The binder covered a loop-rich surface of a DUF861 domain-containing protein. This patch took in a loop near the N terminus, short stretches of strand and the C-terminal tail. The binder was a helical minibinder of 82 residues, and its second helix supplied nearly all of the contacts. All structures and binding effects described here were computed, not measured.

Target sequence: MKVVKEAIKSEKPSMGVPDTKAFLVDTLTSANPEKTITSGFFRMEKSKPLSYTYTYDEMKIIVEGEIWITDETERTVKGIPGDVFYFEKGSEITFDSPDYGIGFFVGLRKVGEA

Starting binder: NNTLAGRLKRIIELKAELAMLKRILERLKEMEREVEERRERRGGRGTREEEEASERELQIIYNARIQANVRIYWIEQELKKL

Modelled complex:
């Protein structure tokens, strides 16, 4: 068993997209190289929305604030604490917030390969 | 691997990858500027197809920048532990 205490408070570096206040940090990863899951925290602040294309499957739960999420069909959902999202490989997703939001994720990917 | 040799090998490998990622990130920023300059020269007179092509190029570049930034941060944290 591995634990990262208060992992939600971890420093979250910028994802490096211009004019977009989106931040992401990986926390834990599994050992099996054929079935690697990686957890982490995503923070979205009010800015130009973040557009992201998934090359892996990911589950995300909103844990603080709000994140507005739009998929490739142009459907938008307001994500609030407790809401769980599933993003399939190949999904084109846009993340936005009127203030800020934080999600915890687990993705089928290696650490550092977002 | 907790041996001195194993730890040194890991440090060397991580530093090499970090240097490569920083070069890739700088090239990606150059590619981004080239796309933006092309769009600016059109001055809003581009066709729908031209603007959509530029947005697709930027999305590819941004995804690659995200990958590089996330990996760089993780490597830097690993190096602090060694």
């Amino acid at each position: 068993m591995k634990v990262v205490k208060e992992a939600i408070k971890s420093e979250k570096p910028s994802m490096g997209v211009p004019d977009t206040k989106a931040f992401l940090v990986d926390t834990l990863t599994s050992a099996n190289p054929e079935k690697t899951i990686t957890s982490g925290f995503f923070r979205m602040e009010k800015s130009k929305p973040l557009s992201y294309t998934y090359t892996y499957d990911e589950m995300k739960i909103i844990v603080e604030g709000e994140i507005w999420i739009t998929d490739e069909t142009e459907r938008t959902v307001k994500g609030i604490p407790g809401d769980v999202f599933y993003f399939e490989k190949g999904s084109e997703i846009t993340f936005d917030s009127p203030d800020y939001g934080i999600g915890f994720f687990v993705g089928l990917r290696k650490v550092g390969e977002a | 691997n907790n041996t001195l040799a194993g730890r040194l090998k890991r440090i060397i490998e991580l530093k090499a990858e970090l240097a490569m990622l920083k070069r890739i990130l700088e090239r990606l920023k150059e590619m981004e500027r080239e796309v933006e300059e092309r769009r600016e020269r059109r001055g809003g007179r581009g066709t729908r197809e031209e603007e959509e092509a530029s947005e697709r190029e930027l999305q590819i570049i941004y995804n690659a920048r995200i990958q590089a930034n996330v990996r760089i941060y993780w490597i830097e944290q690993e190096l602090k532990k060694l």

Each candidate was made from, and compared with, the incumbent, meaning the best design up to that point. Substitutions were always in the binder, and in its second helix unless noted.

## Candidate 1

N63Y and R71K replaced two hydrogen-bonding residues. Binder Asn63 had bonded to the backbone of target Thr53, and Arg71 to that of target Val111 while resting against Gly112. What the pair produced was much weaker predicted binding, with no reliable placement on the target. Lost backbone bonds may have contributed, but neither substitution was isolated.

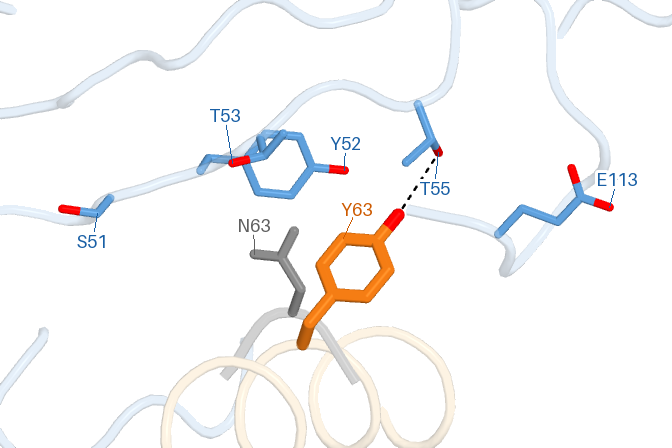
N63Y, with the old side chain in gray, the new one in orange, and target residues including Tyr52 and Thr53 in blue. The close-ups each come from a single predicted structure, whose polar contacts are dashed; only those that persist from model to model count as bonds in the text.

## Candidate 2

Y62Q removed the ring lying against target Val17 and Pro18, and R71Q removed the arginine bonded to target Val111. As I read the prediction, this was a loss for binding. The new contacts were uncertain, though glutamine would plausibly cover that nonpolar patch less well than tyrosine.

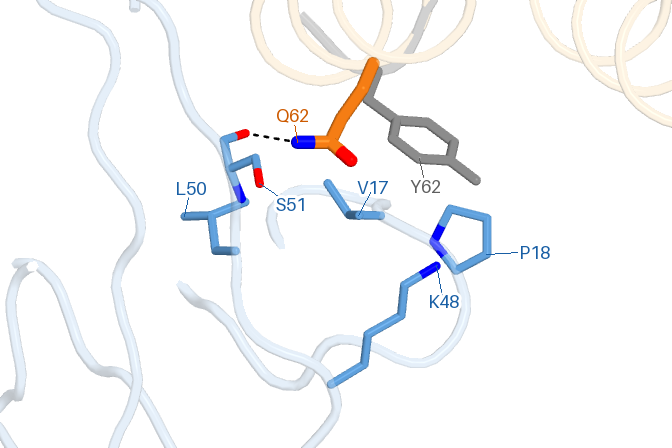
Y62Q beside target Val17, Pro18 and Leu50.

## Candidate 3

Q59M changed a residue that only grazed target Ser51, while N69Q lengthened one that touched target Met15 and hydrogen-bonded to its backbone. The pair was evaluated for binding, and the computed call was strongly unfavorable. No dependable complex emerged. The longer amide may have fitted poorly against the loop, although Q59M could have shared the blame.

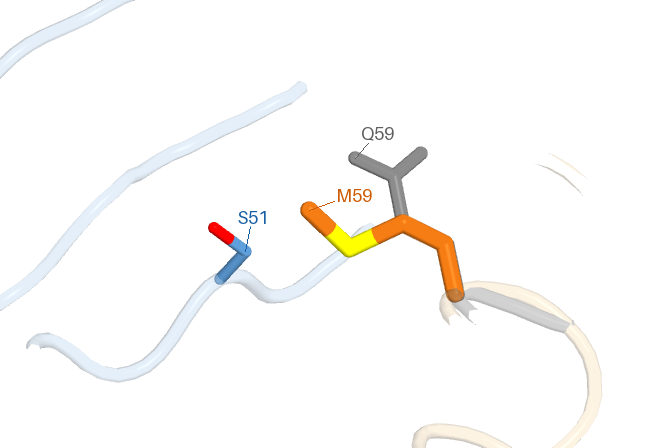
Q59M near target Ser51, overlaid on the earlier pose.

## Candidate 4

Y62E, N69I and V70N came together. On the target, binder Tyr62 had covered Val17 and Pro18, binder Asn69 had met Met15, and binder Val70 had sat among Leu24, Gly112 and Ala114. What the trio produced was far weaker modelled binding and no settled arrangement. Putting polar groups at two hydrophobic contacts seemed a likely cost.

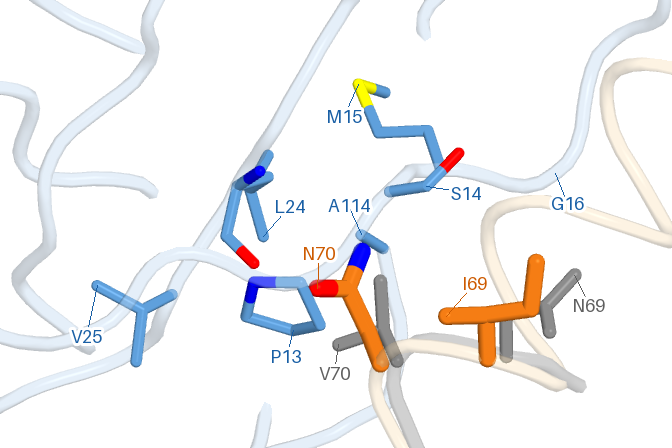
V70N and N69I near target Met15, Leu24 and Ala114, overlaid on the earlier pose.

## Candidate 5

N63Q lengthened the amide bonded to target Thr53, and R71N shortened the side chain reaching target Val111 and Gly112. To my eye, this was a predicted gain for binding, and it became the incumbent.

Binder Gln63 kept the backbone bond and also lay against target Tyr52 and Thr53. Binder Asn71 still touched target Gly112, but the Val111 bond disappeared, as did the bond from binder Asn69 to target Met15. The added packing may have outweighed those losses, though the credit could not be divided between the substitutions.

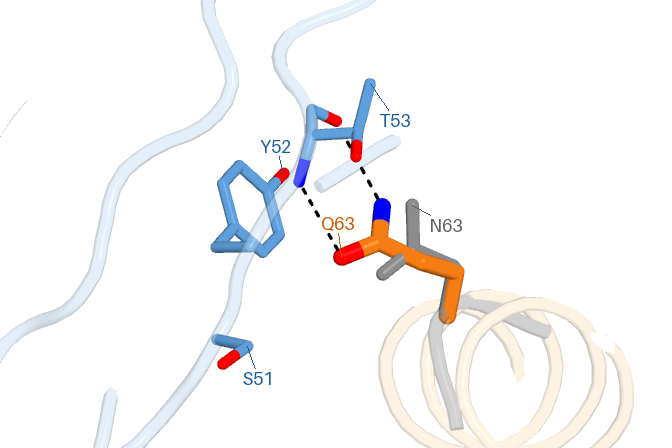
N63Q beside target Ser51, Tyr52 and Thr53.

## Candidate 6

W74F shrank an aromatic residue that, in the new incumbent, touched target Asp26 and Val111. On evaluation, the call for predicted binding was unfavorable. Binder Phe74 retained only the Val111 contact, suggesting that the broader indole ring was needed to span both residues.

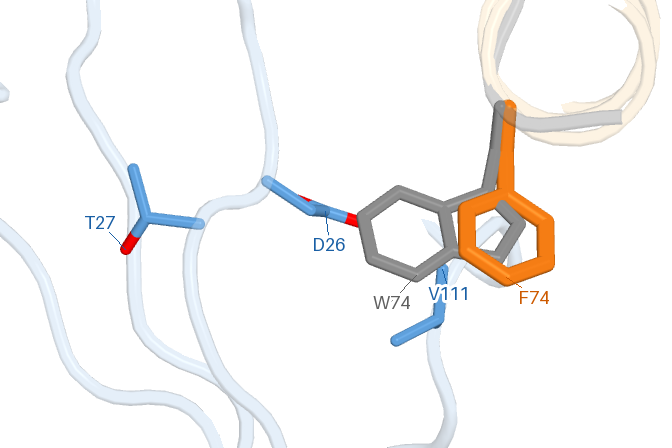
W74F beside target Asp26, Thr27 and Val111.

## Candidate 7

R65D reversed the charge of a residue that hydrogen-bonded to the backbone of target Gly16 and leaned on Pro18. What came of it was much weaker predicted binding, without a trustworthy pose. Aspartate is short and cannot donate a hydrogen bond from its side chain, so it probably replaced neither interaction.

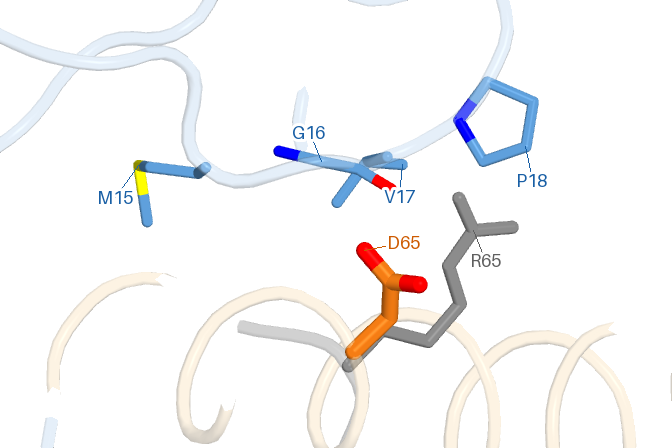
R65D near target Gly16 and Pro18, overlaid on the earlier pose.

## Candidate 8

Q67I altered the binder's contact with target Glu113, and N69D placed an acid at its contact with target Met15. The way I saw it, the pair was a large loss for computed binding. With the geometry unresolved, I could only suspect the new charge beside the loop, the lost amide at position 67, or both.

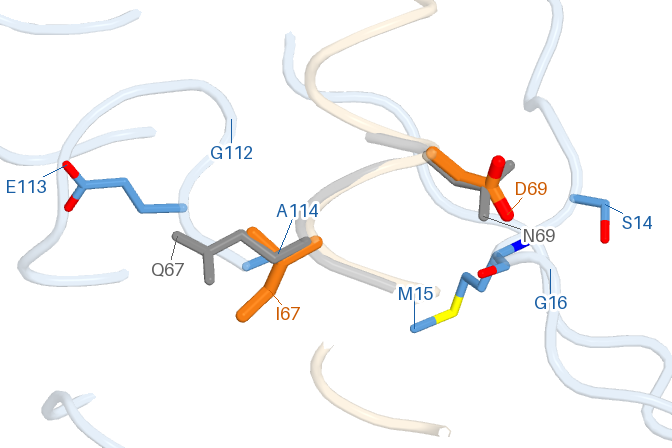
N69D and Q67I near target Met15 and Glu113, overlaid on the earlier pose.

## Candidate 9

Y62H put a different ring where tyrosine had covered target Val17 and Pro18. Its effect on binding was modelled, and the call was strongly unfavorable. The binder could not be placed with confidence. Histidine is smaller and more polar, so I inferred that aromatic character alone was insufficient for this patch.

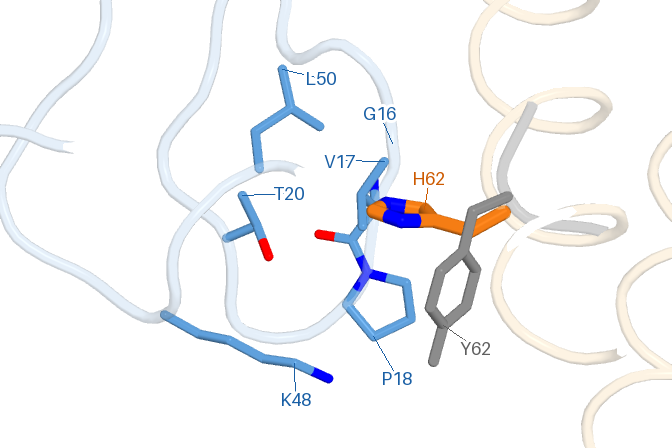
Y62H near target Val17 and Pro18, overlaid on the earlier pose.

## Candidate 10

L4F, in the first helix, and E76Q changed residues with no lasting target contact. V70P replaced the valine nestled among target Leu24, Gly112 and Ala114. What the set produced was far weaker expected binding and no clear docking. Proline disrupts helical hydrogen bonding, which made V70P the leading suspect, though it was not tried alone.

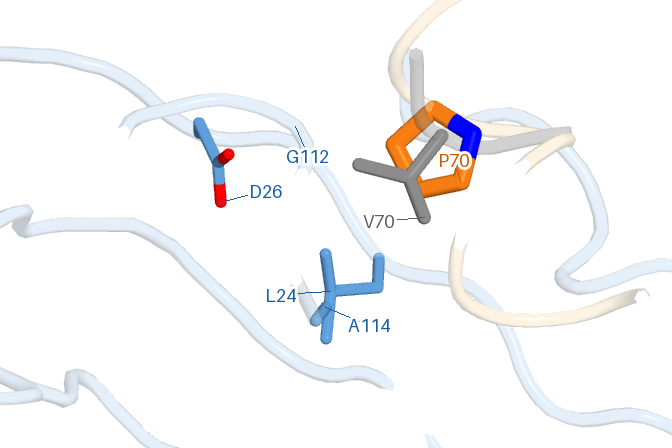
V70P near target Leu24, Gly112 and Ala114, overlaid on the earlier pose.

## Candidate 11

N69D was next made alone, at the residue touching target Met15. I read the result as a large predicted loss for binding. The contacts were again undefined, but this substitution did not need Q67I to do harm. Because aspartate nearly matches asparagine in shape, its charge or missing hydrogen-bond donor was the likely cause.

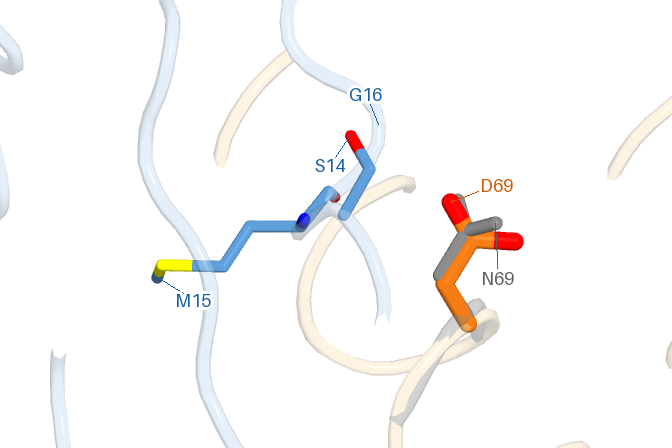
N69D near target Ser14, Met15 and Gly16, overlaid on the earlier pose.

## Candidate 12

R65H replaced the arginine at target Gly16 and Pro18, and N69M replaced the asparagine at target Met15. The pair was assessed for binding, and the computed verdict was strongly unfavorable. No convincing interface remained to inspect. Changing neighboring helical turns may have spoiled the fit to the loop they both faced.

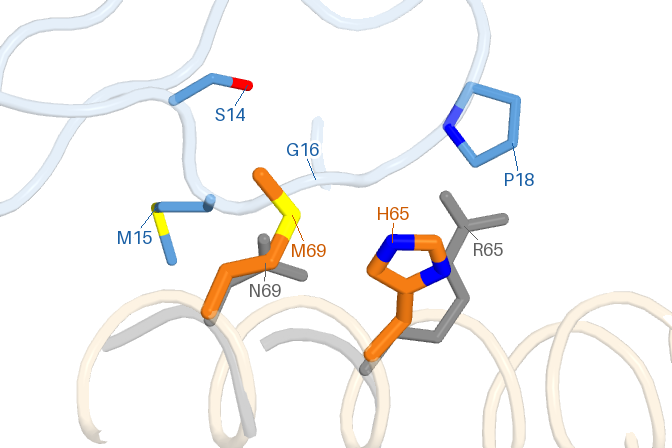
N69M and R65H near target Met15, Gly16 and Pro18, overlaid on the earlier pose.

## Candidate 13

L58M, Q59R and Q67V were combined. Binder Leu58 had no consistent partner, Gln59 brushed target Ser51, and Gln67 lay against target Glu113. What they produced was much weaker predicted binding, with an uncertain pose. These modest original contacts did not explain so large a drop.

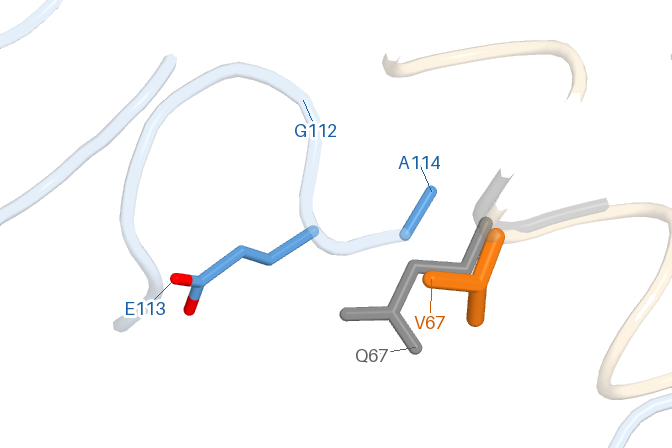
Q67V beside target Gly112, Glu113 and Ala114.

## Candidate 14

N69T exchanged the amide touching target Met15 for a small, branched alcohol. In my reading, it was a gain for modelled binding, and it was carried forward with N63Q and R71N.

Binder Thr69 met both Met15 and Gly16 of the target. Farther along, binder Asn71 gained a backbone-to-backbone hydrogen bond with target Gly112, which binder Trp74 now also touched. A compact, neutral side chain may have let the helix settle against both loop and tail.

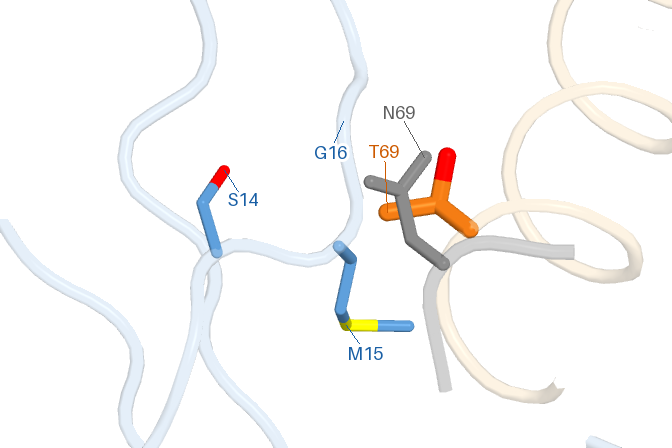
N69T beside target Ser14, Met15 and Gly16.

## Candidate 15

E32D shortened a first-helix residue that only skimmed target Pro18. It was evaluated for binding, and the predicted call was strongly unfavorable. The binder's position became unreliable, and so faint a contact offered no clear explanation.

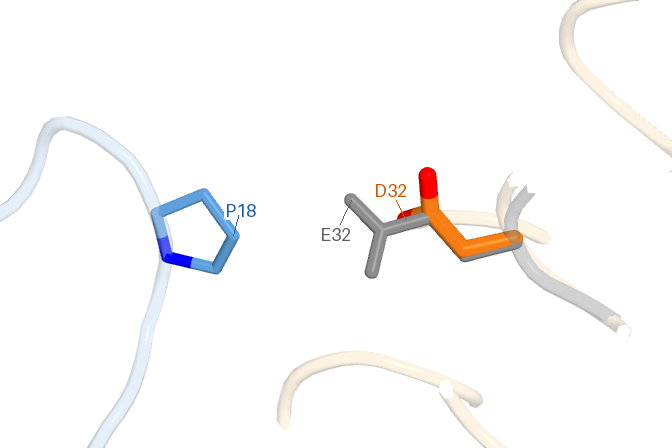
E32D near target Pro18, overlaid on the earlier pose.

## Candidate 16

R65I removed the arginine engaging target Gly16 and Pro18, while N71R restored arginine where asparagine had met target Gly112. What this produced was far weaker computed binding, with no well-defined complex. Isoleucine's side chain could not supply the Gly16 hydrogen bond, and apparently nothing here compensated.

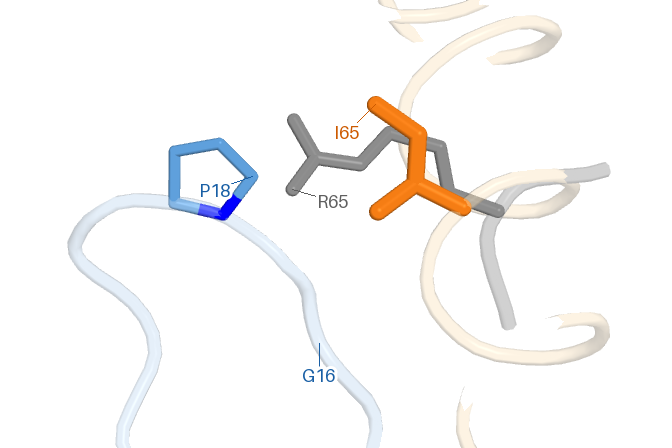
R65I near target Gly16 and Pro18, overlaid on the earlier pose.

## Candidate 17

Q63K, I66V and V70I ran along the contact face. Binder Gln63 had engaged target Tyr52 and Thr53; Ile66, target Met15, Val17 and Tyr52; and Val70, target Leu24, Gly112 and Ala114. I took the outcome as a large loss for predicted binding. No firm pose was available. The hydrophobic sites may have been sensitive to size, but replacing the amide with lysine could also have been responsible.

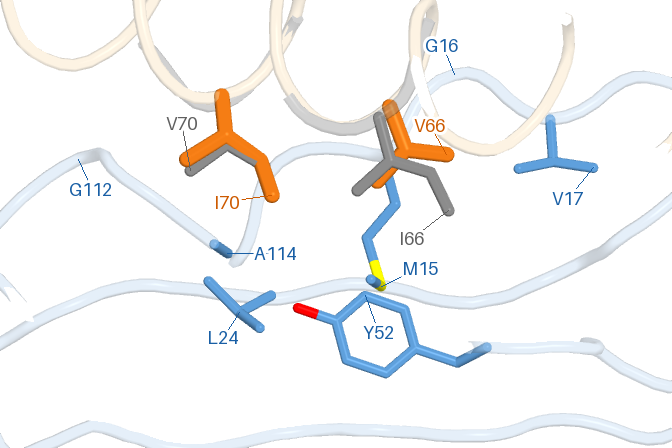
I66V and V70I near target Met15, Val17, Leu24 and Tyr52, overlaid on the earlier pose.

## Candidate 18

R65I alone replaced the arginine bonded to target Gly16 and resting on Pro18. Its effect on binding was computed, and the call was strongly unfavorable. Although the new contacts could not be read, the loss did not require N71R. In this background, the arginine's hydrogen bond, reach or charge appeared important.

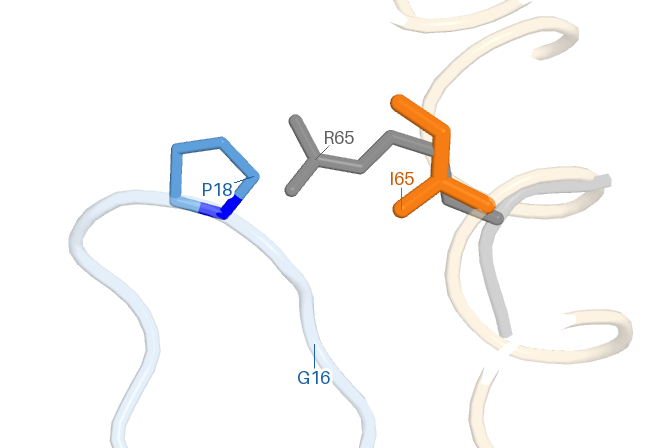
R65I beside target Gly16 and Pro18, overlaid on the earlier pose.

## Candidate 19

E36K, in the first helix, joined R65I and N71R. Binder Glu36 had no persistent target contact, Arg65 engaged target Gly16 and Pro18, and Asn71 met target Gly112. What the combination produced was tighter predicted binding, and it became the incumbent.

Binder Lys36 grazed target Asp19, Ile65 rested on target Gly16, and Arg71 only brushed target Val111, Gly112 and Glu113. E36K was the sole difference from candidate 16, so it accounted for the rescue in that background. Its light contact hardly explained this, but lysine near target Asp19 may have replaced the positive charge lost with binder Arg65.

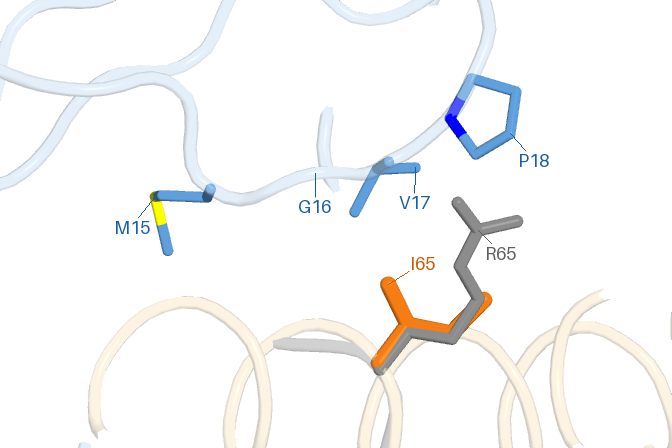
R65I beside target Met15, Gly16, Val17 and Pro18.

## The final design and the target's preferences

Candidate 19 was the overall best, with predicted binding far better than the start and a confidently modelled interface. It carried E36K, N63Q, R65I and N69T, with position 71 back at arginine.

Final binder: NNTLAGRLKRIIELKAELAMLKRILERLKEMEREVKERRERRGGRGTREEEEASERELQIIYQAIIQATVRIYWIEQELKKL

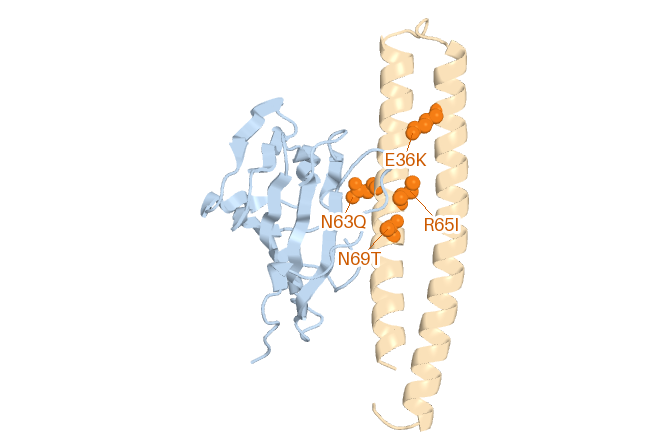
The whole final complex, with the target in pale blue, the binder in pale orange, and side chains that differ from the start as orange spheres.

The predictions favored a helical face with large aromatics at both ends: binder Tyr62 over target Val17 and Pro18, and binder Trp74 against target Val111 and Gly112. Binder Tyr73, never varied, touched target Pro13. In the middle, binder Ile66 met target Met15, Val17 and Tyr52, while binder Val70 met target Leu24, Gly112 and Ala114. These branched hydrophobic residues looked worth keeping, although they were changed only in combinations.

Among polar residues, the predictions favored glutamine at binder position 63, reaching the backbone of target Thr53, and compact, neutral threonine at 69, against target Met15 and Gly16. Binder position 65 suited arginine, or isoleucine when Lys36 and Arg71 accompanied it. The changes to avoid, by these predictions, were smaller rings at 62 or 74, aspartate at 32, 65 or 69, removal of Arg65 without compensation, and probably proline within the contact helix.